Side-chain replacements in a nanobody against LSm3

The target was the U6 snRNA-associated Sm-like protein LSm3: MGDKSNGNQERGQIAQPLDLVRLSLDERIYVKMRGDRELRGVLHAYDQHMNMILGEVEEIATIVDLDSPNPDQVQKVSRNIDMMYVRGDGVILVSPPMKA

The starting binder was a nanobody of 125 residues: EVQLQASGGGFVQPGGSLRLSCAASGYLSKDIAIGWFRQAPGKEREFVSAITLSSDDVTYYADSVKGRFTISRDNSKNTVYLQMNSLRAEDTATYYCAPIRETGFSGYSGSYNYWGQGTQVTVSS

Modelled complex:
Amino acid sequence: MGDKSNGNQERGQIAQPLDLVRLSLDERIYVKMRGDRELRGVLHAYDQHMNMILGEVEEIATIVDLDSPNPDQVQKVSRNIDMMYVRGDGVILVSPPMKA
Amino acid sequence: EVQLQASGGGFVQPGGSLRLSCAASGYLSKDIAIGWFRQAPGKEREFVSAITLSSDDVTYYADSVKGRFTISRDNSKNTVYLQMNSLRAEDTATYYCAPIRETGFSGYSGSYNYWGQGTQVTVSS
Repeated sequence: MGDKSNGNQERGQIAQPLDLVRLSLDERIYVKMRGDRELRGVLHAYDQHMNMILGEVEEIATIVDLDSPNPDQVQKVSRNIDMMYVRGDGVILVSPPMKA
Repeated sequence: EVQLQASGGGFVQPGGSLRLSCAASGYLSKDIAIGWFRQAPGKEREFVSAITLSSDDVTYYADSVKGRFTISRDNSKNTVYLQMNSLRAEDTATYYCAPIRETGFSGYSGSYNYWGQGTQVTVSS
């Protein structure tokens, strides 16, 4: 095994969720959370349990008012967050933004 | 409401070391992490390192500092440290510490500025 230790990772070769996260460091990502919450933000750091530190975050939450006369009516609320810690046990899906 | 104060900056030559401190005035919940950030003139503030305050003390590092910087904490002093070794000119910046919560924060909350004043680190030959 000579000098073949230099591996390059090509964009788009995602086999496991952690591979996608590793390739997305310092990029804006999309995170789907439990409880109908969605996050878009810059990935600063992550670990093997998919805990993450995100910056410049836009959070969108979907709220259903069960007392509403329209049972299909949902409300989306958003807020901007400078920095947040995301627990990996609440993450459903991680992906790059579709428009990127 | 917790306030964090960064200190320990200074002038150092390339290859040198400094240790920064982030002292809390108030209770630090185990539901947060403490992060170090830096900003050089004309650049955006960037993430450097973070440590969770849970029982496991999980640490995080930006790729640019991994292997050179070590984050740690001393619960008895309510303080987080950033040991910076093998410093380079590119590490020159104002360093800030800030709490990172699951609920997040904006740079201001009412009259409170989470970023504070920071501490200057200058690496120059």

The site lay mainly on target strands, where I53, M83, M84 and Y85 offered a largely hydrophobic surface, with charged residues such as R37, D82 and R87 nearby. The binder began with framework residues F37, F47 and Y60, CDR2 residue T52 and CDR3 residue I100 against this surface, while its CDR3 backbone hydrogen-bonded to the target's. Numbering is sequential along each chain, and residues below are the binder's unless marked as the target's. All structures and outcomes here were predicted by computation, and none was tested experimentally.

Trial 1 made the replacement I100Y, which in this binder was predicted to reduce binding greatly. I100 had rested against target I53, M83, M84 and Y85, whereas the tyrosine variant could not be placed reliably. A large ring with a polar tip probably did not fit the space that isoleucine filled. The starting design remained the incumbent, the best design so far.

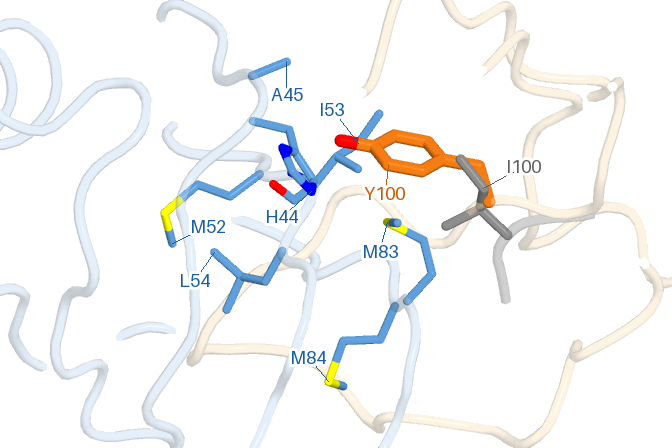
I100Y is laid onto the earlier pose near target I53, M83 and M84, with the old side chain gray, the new one orange and target residues blue. These views use one predicted model apiece and draw its polar contacts as dashes; some don't hold up in repeat predictions, and the text doesn't count them.

Trial 2 brought T52V+R101P+T103A, and due to these replacements the modelled interaction was reinforced. The pose shifted, and position 103 traded a backbone hydrogen bond to target R79 for packing against target M33 and M84 and a backbone pairing with target Y85. A small nonpolar side chain plausibly suited those methionines, though no replacement was tested alone. V52 and P101 kept their predecessors' contacts with target Y85, while F105 lost its backbone bonds to target D82 and M83. All three replacements were carried forward.

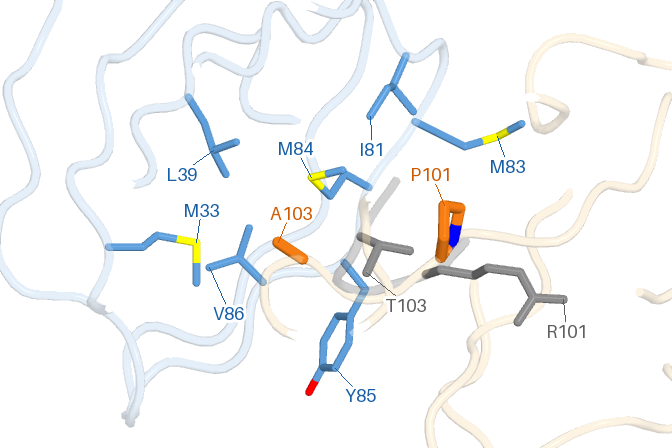
T103A and R101P appear near target M33, M84 and Y85, with the old binder laid onto the new pose.

With G104P, in trial 3, the predicted association with the target seemed to improve. Glycine had offered target R37 only a backbone hydrogen bond, whereas proline lay against that residue. A103 also reached target V86, and the F105 backbone bonded to target E59. Proline restricts the backbone and may have held CDR3 in a suitable shape. This variant became the incumbent.

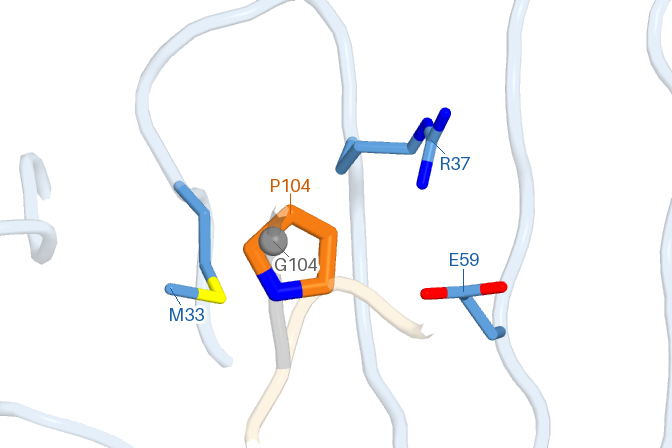
G104P is shown with target M33, R37 and E59.

What E102D+P104L+Y108N produced in trial 4 was weaker predicted binding. D102 made a salt bridge with target R87, which E102 only leaned on in this incumbent. However, L104 met target M33 instead of R37, and N108 scarcely reached target R79, where tyrosine had packed. Losing the proline or the aromatic ring may have outweighed the charge pair, and the incumbent stayed.

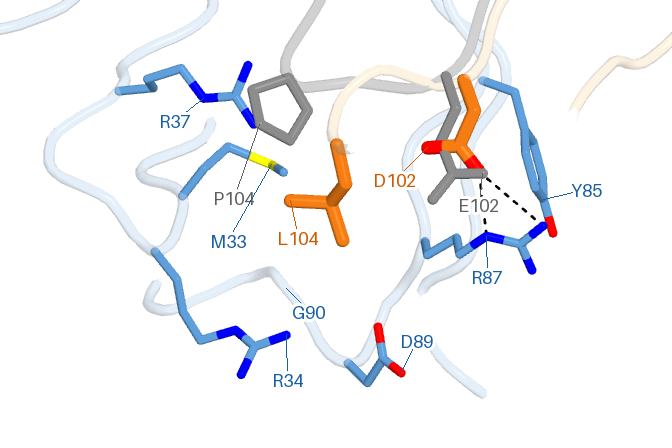
P104L and E102D are shown with target M33, R37 and R87.

Introducing P104D in trial 5 lowered computed binding to the target. Aspartate only grazed target R37 and E59, and F105 lost its hold on target E59, I81 and M84. A negative charge near an arginine was thus no substitute for proline, whose shape probably supported the neighbouring loop. P104 was retained.

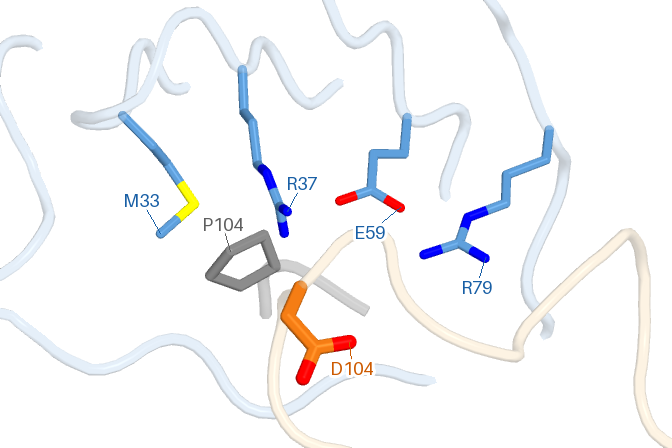
P104D is shown with target M33, R37, E59 and R79.

In this binder, the trial 6 pair P101F+P104Q reduced predicted binding. F101 gained packing against target I81 and M84 and a backbone bond with target M83, while Q104 lay against target R87 instead of R37. F105 came away from target E59, R79 and I81. The result again suggested a cost for removing P104, although F101 could have contributed. Neither was kept.

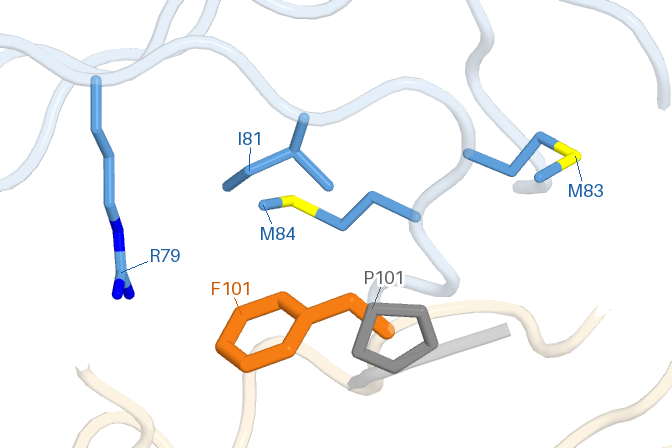
P101F is shown with target R79, I81, M83 and M84.

Trial 7 tested I100L, which left the modelled interaction essentially undisturbed. Leucine kept target M83 but let go of target I53, M84 and Y85. Elsewhere, R45 formed a salt bridge with target D82 and F47 reached target M83, which may have compensated. An aliphatic residue of the same size was tolerated here, but the incumbent kept isoleucine.

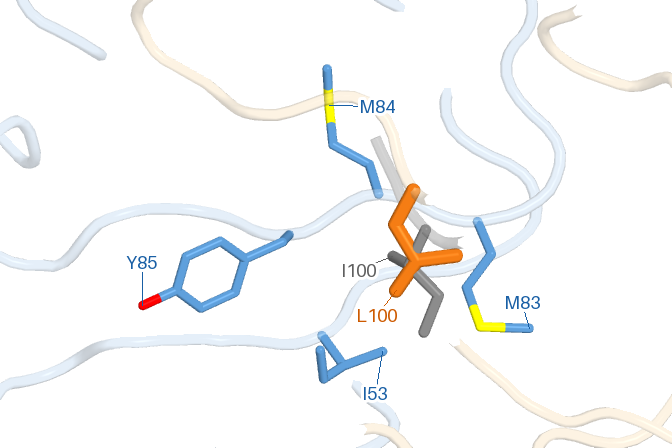
I100L is shown with target I53, M83, M84 and Y85.

With F105S+G110R, in trial 8, the computed association seemed to improve. F105 had packed against target R79, I81 and M84, whereas S105 merely brushed target R34, G35 and R37. R110 just reached target I81, where glycine had made no lasting contact. These light touches did not explain the gain. The pose shifted, however, bringing A98 onto target M83, E102 onto target Y85 and the P104 backbone into a hydrogen bond with target R37, so the benefit may have come from reseating the loop. Both replacements entered the incumbent.

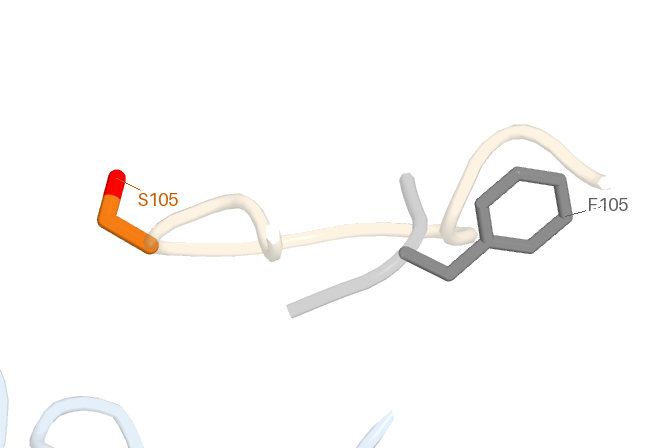
F105S is shown with the old binder laid onto the new pose and no target residue near enough to draw.

What E102Q+N113R produced in trial 9 was weaker modelled binding. Neutral Q102 still lay against target R87 but lost the salt bridge. N113 had hydrogen-bonded to the backbone of target N80 and D82, whereas the longer R113 found no stable partner. The pose also shifted, bringing D63 near the like-charged target D26. Either lost polar interaction could have mattered, and the incumbent stood.

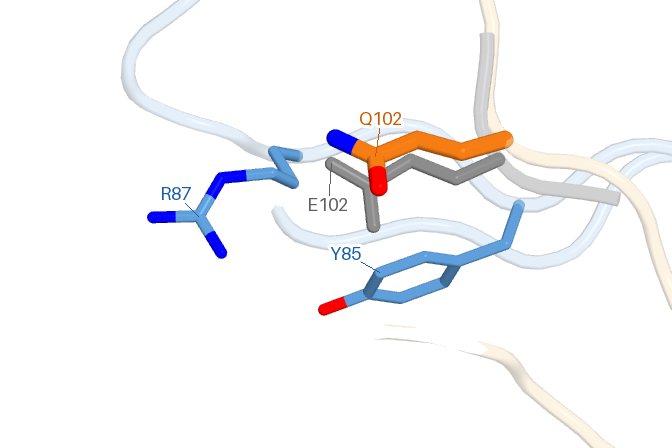
E102Q is shown with target Y85 and R87.

Introducing S54V+P99Y+P101M in trial 10 lowered predicted binding. V54 lost a faint contact with target Y85, and Y99 only skimmed target M83, as proline had. M101 added packing against target I81 and M84, but the salt bridge from E102 to target R87 disappeared. Removing two prolines may have loosened CDR3 more than the added packing could repay. The set was dropped.

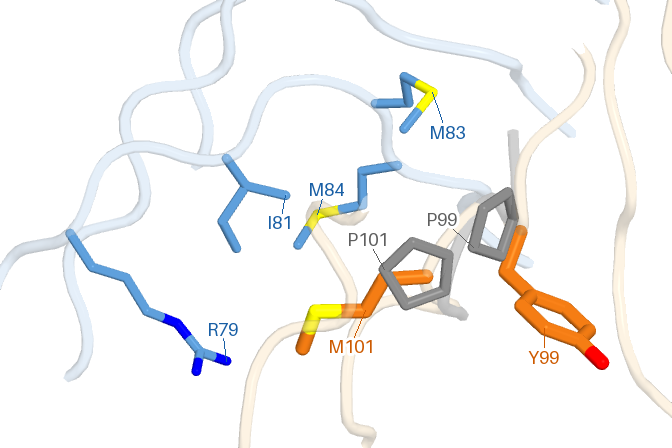
P101M and P99Y are shown with target R79, I81, M83 and M84.

Trial 11 made the replacement S105G, which in this binder sharply reduced computed binding. Serine's light contacts vanished, and so did those of A98 with target M83, A103 with target M33 and the P104 backbone with target R37. Since a single replacement did all this, serine probably helped to shape the loop in a way that flexible glycine could not. S105 stayed.

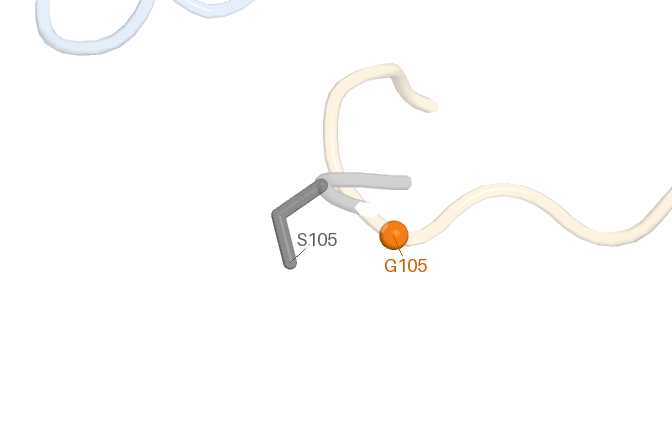
S105G is shown with the old binder laid onto the new pose and no target residue within drawing range.

Due to S54R+I100L+G107Q, in trial 12, the predicted interaction was undermined. R54 put a positive charge close to target R87, L100 kept target M83 and M84 but lost target I53 and Y85, and Q107 lacked glycine's backbone bond to target R37. In the shifted pose, A103 also left target M33 and M84. Leucine had been tolerated in an earlier incumbent, which cast some suspicion on the other two replacements. None was kept.

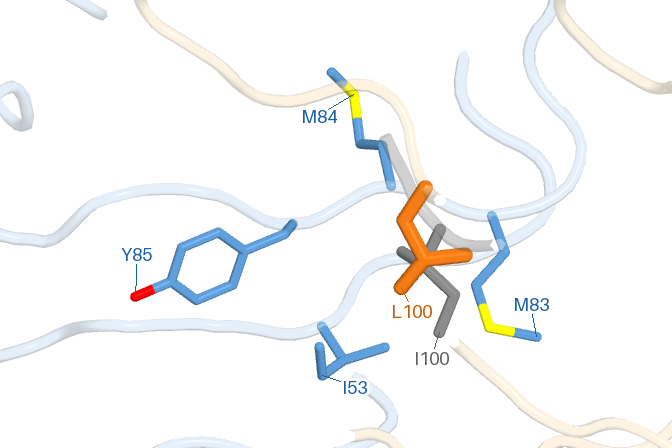
I100L is shown among target I53, M83, M84 and Y85.

With S55E, in trial 13, the modelled association seemed to hold. This CDR2 serine had lain just within reach of target Y85 and R87, and glutamate made no persistent contact, even with the oppositely charged arginine. The position was probably too peripheral to matter much, and the incumbent was unchanged.

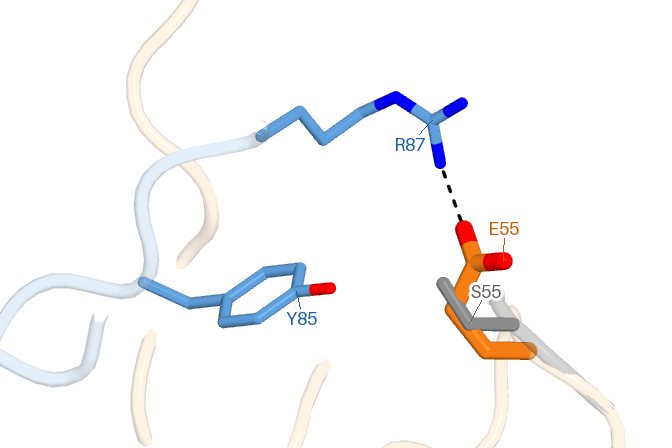
S55E is shown with target Y85 and R87.

What I100L+A103G+S105D produced in trial 14 was far weaker predicted binding. G103 lacked alanine's packing against target M33 and M84 and its backbone pairing with target Y85. L100 again covered less than isoleucine, D105 found no partner, and the shifted loop lost the backbone bonds from P104 and G107 to target R37. Several supports seemed to fail together, so the cost could not be assigned to one replacement. The incumbent remained.

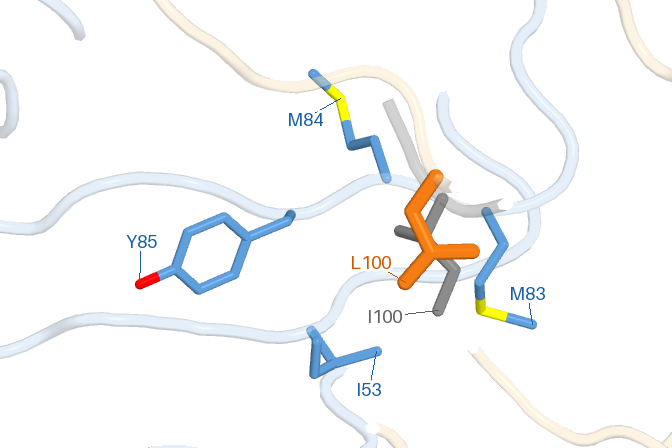
I100L appears beside target I53, M83, M84 and Y85.

Introducing S105N+S111D in trial 15 greatly lowered computed binding. S105 had lightly touched target R34, G35 and R37, and S111 target R79 and I81, but neither successor held a contact. The pose moved, with the same losses at A98, A103 and P104 as under S105G. That resemblance pointed to position 105 without clearing D111, and both were discarded.

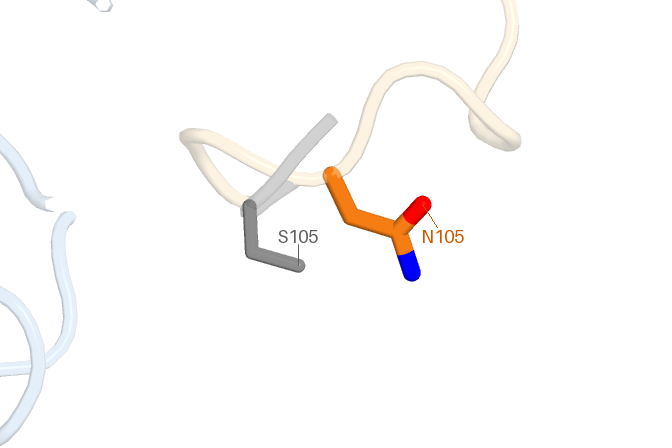
S105N is shown with the old binder laid onto the new pose and no target residue close enough to appear.

In this binder, S54M+S105N+Y112D, tested in trial 16, reduced predicted binding by a wide margin. M54 only grazed target Y85 and R87, N105 had no stable contact, and D112 lost tyrosine's slight touch on target M83. A98, A103 and G107 parted from target M83, M33 and R37, respectively. This again fitted a structural role for S105, though it was not isolated. The set was not adopted.

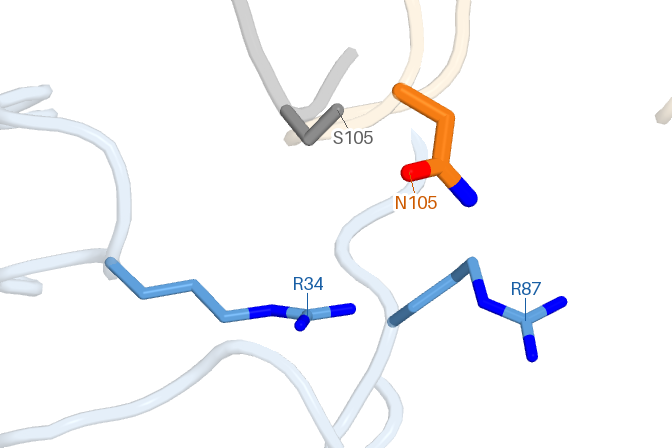
S105N is shown with target R34 and R87.

The best design overall came from trial 8 and carried T52V+R101P+T103A+G104P+F105S+G110R. It was predicted to bind far better than the start, and its interface was modelled with confidence.

Its sequence was: EVQLQASGGGFVQPGGSLRLSCAASGYLSKDIAIGWFRQAPGKEREFVSAIVLSSDDVTYYADSVKGRFTISRDNSKNTVYLQMNSLRAEDTATYYCAPIPEAPSSGYSRSYNYWGQGTQVTVSS

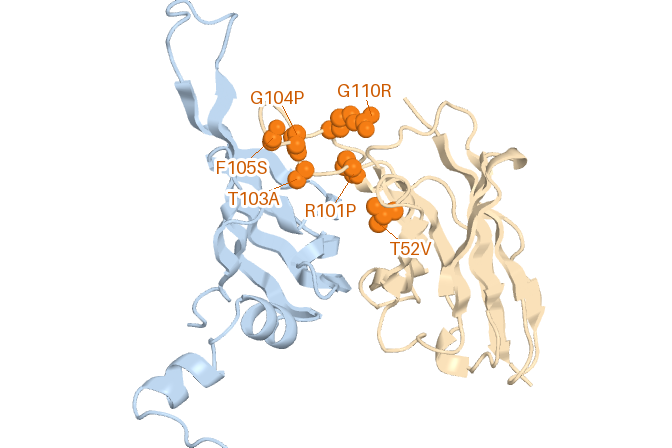
The whole final complex is shown with the target pale blue, the binder pale orange and the side chains that differ from the start as orange spheres.

The predictions favored a binder that covered the target's hydrophobic strands with both framework and CDR3. Aromatic F37 and W115 lay on target M83, and F47 and Y60 on target A45 and I53, although none of these was varied. Position 100 suited a medium aliphatic side chain, with isoleucine making the broadest contact. Small nonpolar A103 sat against target M33 and M84 and, with P101, paired with the backbone of target Y85. The loop did best with proline at 104 and serine at 105.

Around that core, the favored design placed acidic E102 at target R87, the G107 backbone and S109 at target R37, Y108 on target I63 and V77, and N113 along the backbone of target N80 and D82. The predictions argued against tyrosine at 100 and against the replacements tried for P104 and S105. Less certainly, since these came in combinations, they argued against bulky residues at 101, glycine at 103, removing the charge at 102 and placing a positive charge near target R87.